Single-residue swaps in an antibody Fv designed against a goldfish ribonuclease inhibitor-like protein

The target was the ribonuclease inhibitor-like protein of Carassius auratus, or possibly one domain of it.

Target sequence: MNNNNLQDSGVKLLCTGLENINCKLEILSLKNNCITEGGCHVLAAALNSNPSNLTELDLSENKLGNPGMKIISTLFENVQCRLEKLNLKNNCITEGGCHVLAAALNSNPSNLTELDMSENKLGNPGMKIILTLFENVQCRLEKLKVSE

Starting Fv, with the heavy (H:) and light (L:) chains each numbered sequentially: VH: QVQLQESGPGLVKPSETLSLTCTVSGGSVTDLLILWGWIRQPPGKGLEWIGSINNRRNTFYNPSLKSRVTISVDTSKNQFSLKMNSMTAADTAVYYCARESVDIINPRSGQISINIGYWGQGTLVTVSS VL: QSALTQPPSVSGAPGQRVAISCTGSSANIGGGLEVHWYQQLPRTAPKLLIYGNDSRRSGVPDRFSGSQSGTSASLVITGLQPEDEADYFCQSNEVLSYNPVFGTGTKVTVL

All structures and binding effects described here were predicted by a model, and experiments might show something different.

The first trial changed L:Glu34 to Asp in CDR-L1, and predicted affinity decreased relative to the starting design. The glutamate had formed salt bridges with target Lys143 and Lys145, whereas the aspartate kept no persistent contact. Elsewhere, L:Ser55 gained a hydrogen bond to target Lys145, and L:Tyr51 lost its packing against target Glu119. Aspartate has the same charge but is one methylene shorter, so the position probably needed reach as well as charge. The glutamate was kept.

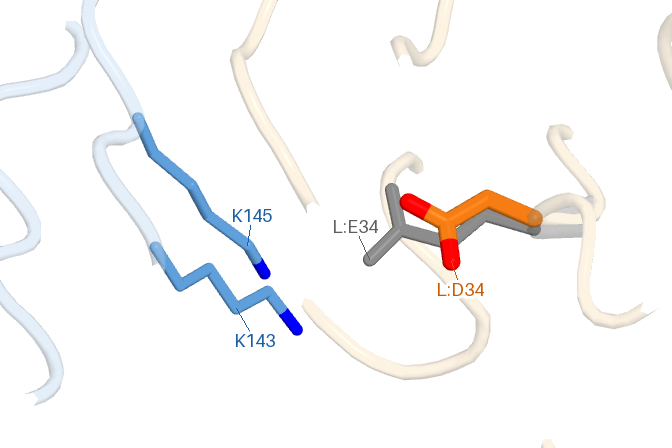
The swap of L:Glu34 (gray) to Asp (orange), with target Lys143 and Lys145 in blue. Each close-up shows one of several predicted models, with close polar atoms joined by dashes; a bond that most other predictions lack is treated as absent in the text.

In the second trial, H:Arg108 to Gly in CDR-H3 ranked lower than the starting design. Neither residue engaged the target consistently, so the contacts did not explain the result. Glycine may have made the loop more flexible and less able to hold its neighbors in place.

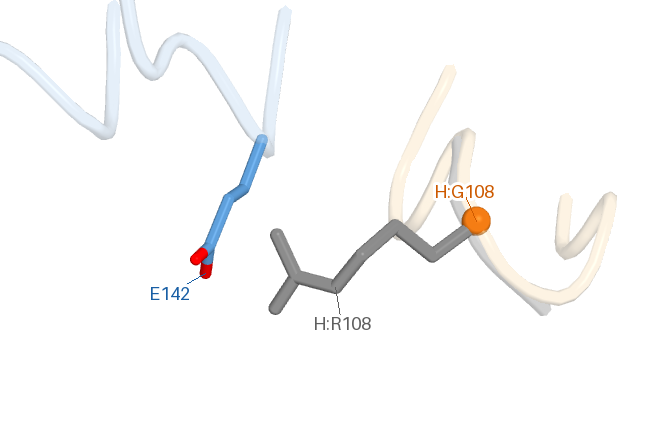
H:Arg108 to Gly, shown with target Glu142.

The third trial swapped L:Gly52 to Lys in CDR-L2, and the variant was predicted to bind much more weakly. The glycine had only grazed target Lys145. With lysine, the Fv could not be placed reliably on the target, leaving no new contacts to examine. A long, positive side chain near a target lysine could plausibly have caused both crowding and charge repulsion.

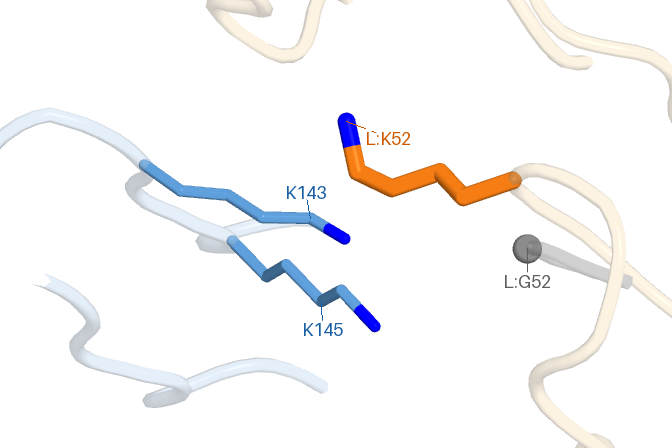
L:Gly52 to Lys, shown with target Lys143 and Lys145.

The fourth trial, L:Ser55 to Tyr in the same loop, produced a large decrease in predicted affinity. The serine had made only marginal contact with target Lys89, and the tyrosine variant gave no trustworthy model of the complex. A sparse contact need not mean spare room, and the aromatic ring may have been too large for this site.

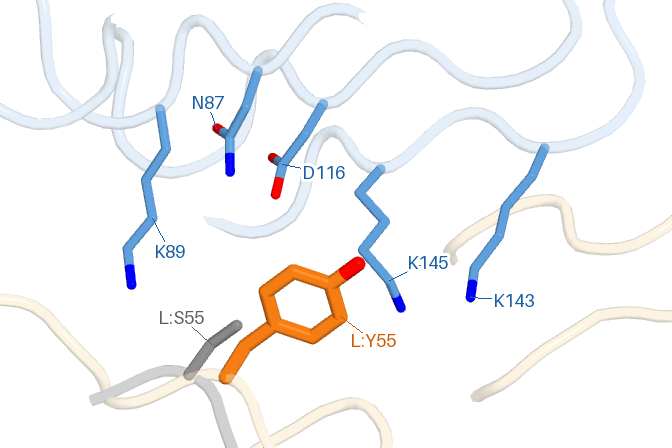
L:Ser55 to Tyr, with target Asn87, Lys89, Asp116, Lys143 and Lys145.

For the fifth trial, H:Leu32 to Phe in CDR-H1 ranked far lower than the starting design. The leucine had rested against target Asn124, Met127 and Lys128 on a helix, and its backbone had hydrogen-bonded to that asparagine. The binding geometry became uncertain with phenylalanine. Both side chains are hydrophobic, which suggested that size or shape mattered: a rigid, flat ring may not have fitted the surface that accepted a branched aliphatic group.

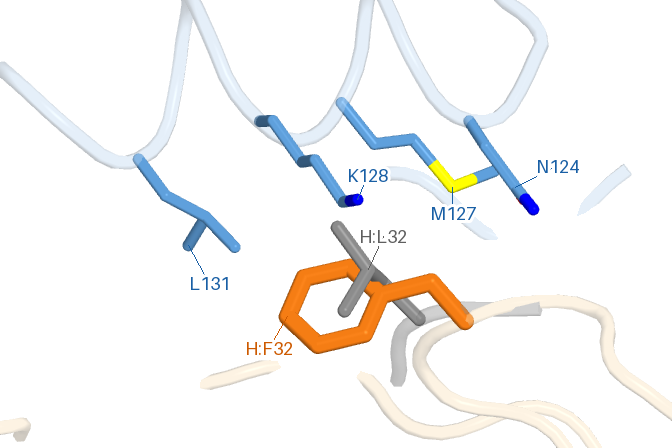
H:Leu32 to Phe, with target Asn124, Met127, Lys128 and Leu131.

The sixth trial changed the framework residue L:Tyr51 to Ser, a swap expected to hurt binding greatly. The tyrosine had hydrogen-bonded to target Ser118 and Glu119 and had lain against these residues and target Ser147. No dependable bound arrangement emerged for the variant. Serine retains a hydroxyl, but it presumably could neither reach the same partners nor replace the surface of the ring.

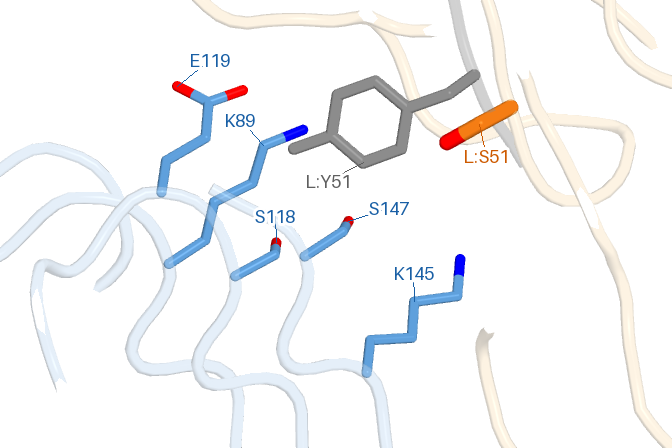
L:Tyr51 to Ser, with target Lys89, Ser118, Glu119, Lys145 and Ser147.

With H:Tyr118 to Gly in CDR-H3, the seventh trial gave a design predicted to bind more weakly. The tyrosine had only brushed target Glu148, and the glycine made no lasting contact. L:Tyr51 also stopped packing against target Glu119. This change in the other chain suggested that the heavy-chain ring helped support the surrounding binding surface.

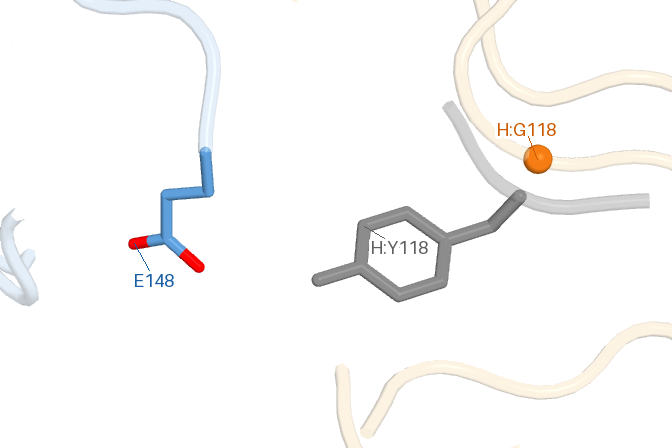
H:Tyr118 to Gly, shown with target Glu148.

The eighth trial swapped L:Arg57 to His in CDR-L2, and predicted affinity decreased sharply. The arginine had hydrogen-bonded to the backbone of target Glu148, the last residue of the modelled sequence. The histidine complex was too uncertain to interpret. Being shorter and mostly uncharged at neutral pH, histidine may have been unable to take over that interaction.

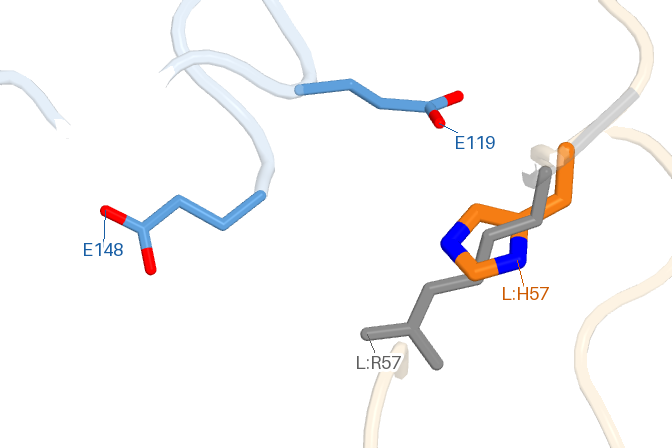
L:Arg57 to His, shown with target Glu119 and Glu148.

In the ninth trial, H:Ser101 to Thr in CDR-H3 ranked far lower. The serine had sat against target Ser147, while the threonine variant had no well-defined binding mode. Threonine adds only a methyl group, but its branch lies next to the backbone, where a clash is hard to relieve. The fit against the target's C-terminal segment was therefore probably tight.

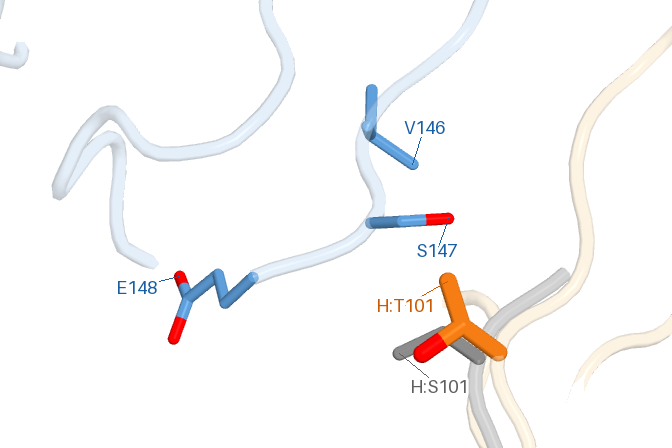
H:Ser101 to Thr, with target Val146, Ser147 and Glu148.

The tenth trial changed H:Asp103 to His, also in CDR-H3, and the Fv was predicted to bind far more weakly. The aspartate had packed against target Lys145 and hydrogen-bonded to the backbone of target Val146 and Ser147, as well as to the side chain of that serine. The variant could not be positioned with confidence. A compact carboxylate is well suited to accepting hydrogen bonds from closely spaced donors, and an imidazole ring probably could not reproduce that geometry. The starting design remained the best design so far.

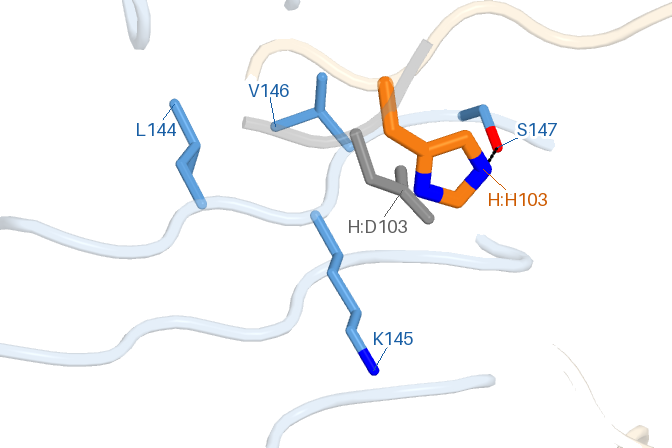
H:Asp103 to His, with target Leu144, Lys145, Val146 and Ser147.

The eleventh trial swapped H:Ile105 to Leu in CDR-H3, and predicted affinity increased. Both residues packed against target Lys143, so the contacts offered no clear reason. Moving the branch point away from the backbone may have eased the fit of the side chain or the loop. The swap was carried forward into the best design so far.

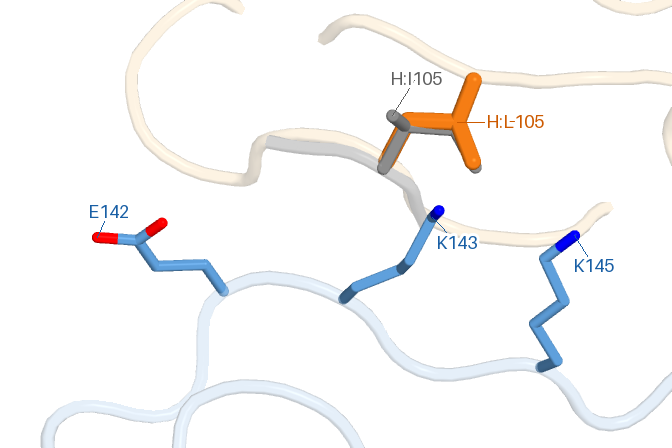
H:Ile105 to Leu, with target Glu142, Lys143 and Lys145.

In the twelfth trial, the neighboring swap H:Ile104 to Leu ranked lower than the best design so far. The isoleucine had packed against target Phe134 and shared a backbone-to-backbone hydrogen bond with target Leu144, a strand residue. Leucine preserved these interactions and added packing against target Leu144, so lost contacts did not account for the outcome. One possibility was that beta-branched isoleucine better supported the extended backbone needed to pair with a strand. Isoleucine was retained.

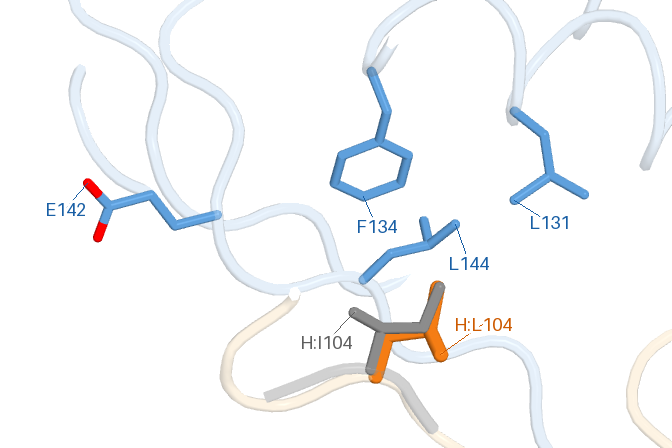
H:Ile104 to Leu, with target Leu131, Phe134, Glu142 and Leu144.

The thirteenth trial changed H:Pro107 to Lys in CDR-H3, giving a design predicted to bind more tightly. Like the proline, the lysine lay against target Phe134 and Glu142. It also hydrogen-bonded to the backbone of target Phe134 and Asn136, and its own backbone paired with that of target Glu142. Proline lacks an amide hydrogen, whereas lysine offers both that donor and a far-reaching amino group, which probably explained the gain. Elsewhere, H:Leu32 gained packing against target Leu131, and H:Leu105 lost its packing against target Lys143. The lysine was carried forward with H:Leu105.

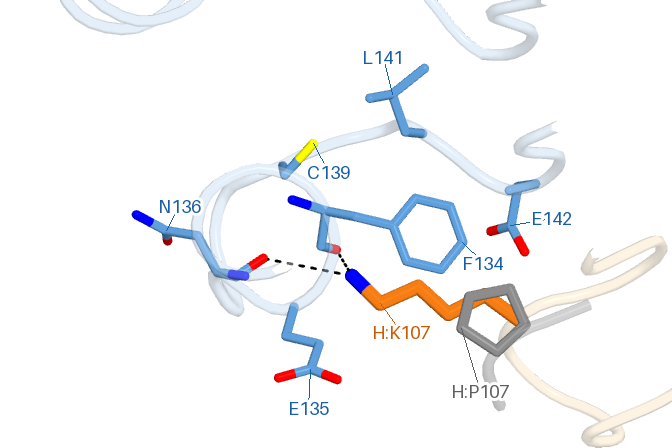
H:Pro107 to Lys, with target Phe134, Glu135, Asn136, Cys139, Leu141 and Glu142.

In the fourteenth trial, H:Ile34 to Arg in CDR-H1 was expected to help binding. The isoleucine had made no sustained contact with the target. The arginine formed a salt bridge with target Glu148 and a hydrogen bond to the backbone of target Val146. In addition, H:Leu33 gained packing against target Val146, H:Ser101 gained a hydrogen bond to the backbone of target Glu148, and L:Tyr51 recovered the packing against target Ser147 seen at the start. The long, positive side chain appeared to suit the acidic end of the target and may have steadied it against nearby Fv residues. This swap joined the best design so far.

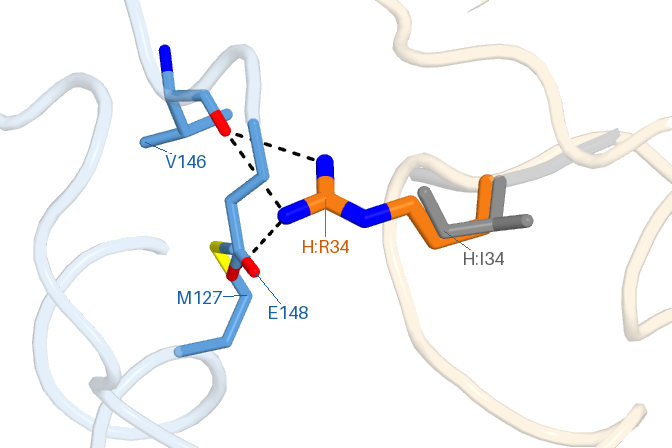
H:Ile34 to Arg, with target Met127, Val146 and Glu148.

The fifteenth trial swapped L:Leu96 to Gly in CDR-L3 and left predicted affinity essentially unchanged. Neither residue maintained contact with the target, consistent with a position outside the interface. The swap was not adopted.

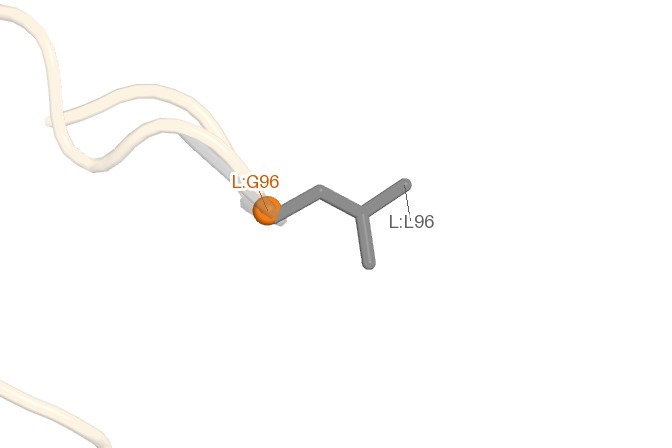
L:Leu96 to Gly, with no target residue near enough to be drawn.

The best design overall came from the fourteenth trial and combined H:Ile105 to Leu, H:Pro107 to Lys and H:Ile34 to Arg. It ranked far higher than the starting design, and its interface was predicted with confidence.

Final Fv: VH: QVQLQESGPGLVKPSETLSLTCTVSGGSVTDLLRLWGWIRQPPGKGLEWIGSINNRRNTFYNPSLKSRVTISVDTSKNQFSLKMNSMTAADTAVYYCARESVDILNKRSGQISINIGYWGQGTLVTVSS VL: QSALTQPPSVSGAPGQRVAISCTGSSANIGGGLEVHWYQQLPRTAPKLLIYGNDSRRSGVPDRFSGSQSGTSASLVITGLQPEDEADYFCQSNEVLSYNPVFGTGTKVTVL

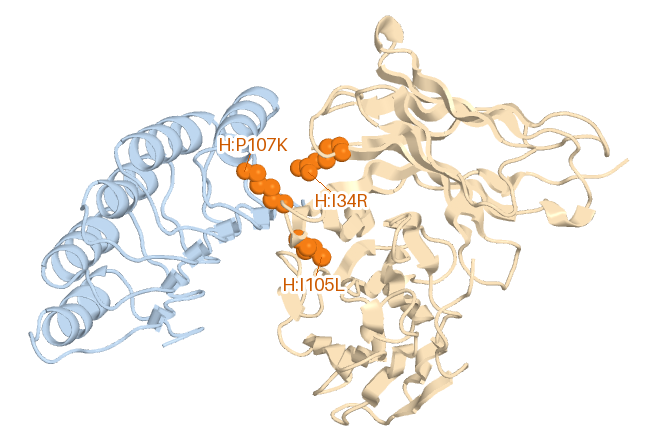
The whole final complex, with the target in pale blue, the Fv in pale orange and the changed side chains H:Arg34, H:Leu105 and H:Lys107 as orange spheres.

Taken together, the predictions favored a binder that held the target's C-terminal stretch, Glu142 to Glu148, through backbone hydrogen bonds and complementary charges. In CDR-H3, this meant a small side chain at H:Ser101, a compact carboxylate at H:Asp103, a beta-branched hydrophobe at H:Ile104, leucine in preference to isoleucine at H:Leu105, and hydrogen-bond donors at H:Lys107. Long charged side chains were favored around this stretch: L:Glu34 paired with target Lys145, H:Arg34 paired with target Glu148, and L:Arg57 reached the backbone of that same glutamate. In the final model, H:Arg99 also formed a salt bridge with target Glu148 and H:Asn115 hydrogen-bonded to target Ser147, although neither position was varied. Beyond this stretch, aliphatic H:Leu32 and the untested H:Leu33 covered the target helix around Leu131, while L:Tyr51 supplied a ring and a hydroxyl at target Ser118 and Glu119.

The predictions disfavored added bulk at H:Leu32, H:Ser101, L:Gly52 and L:Ser55, shorter side chains at L:Glu34, L:Tyr51 and L:Arg57, and histidine in place of H:Asp103, although each of these preferences rested on a single alternative. They also argued against glycine at H:Arg108 and H:Tyr118, despite the little direct contact made there. They favored preserving the closely fitted residues while adding long, positive donors where target backbone groups or an acidic side chain lay within reach.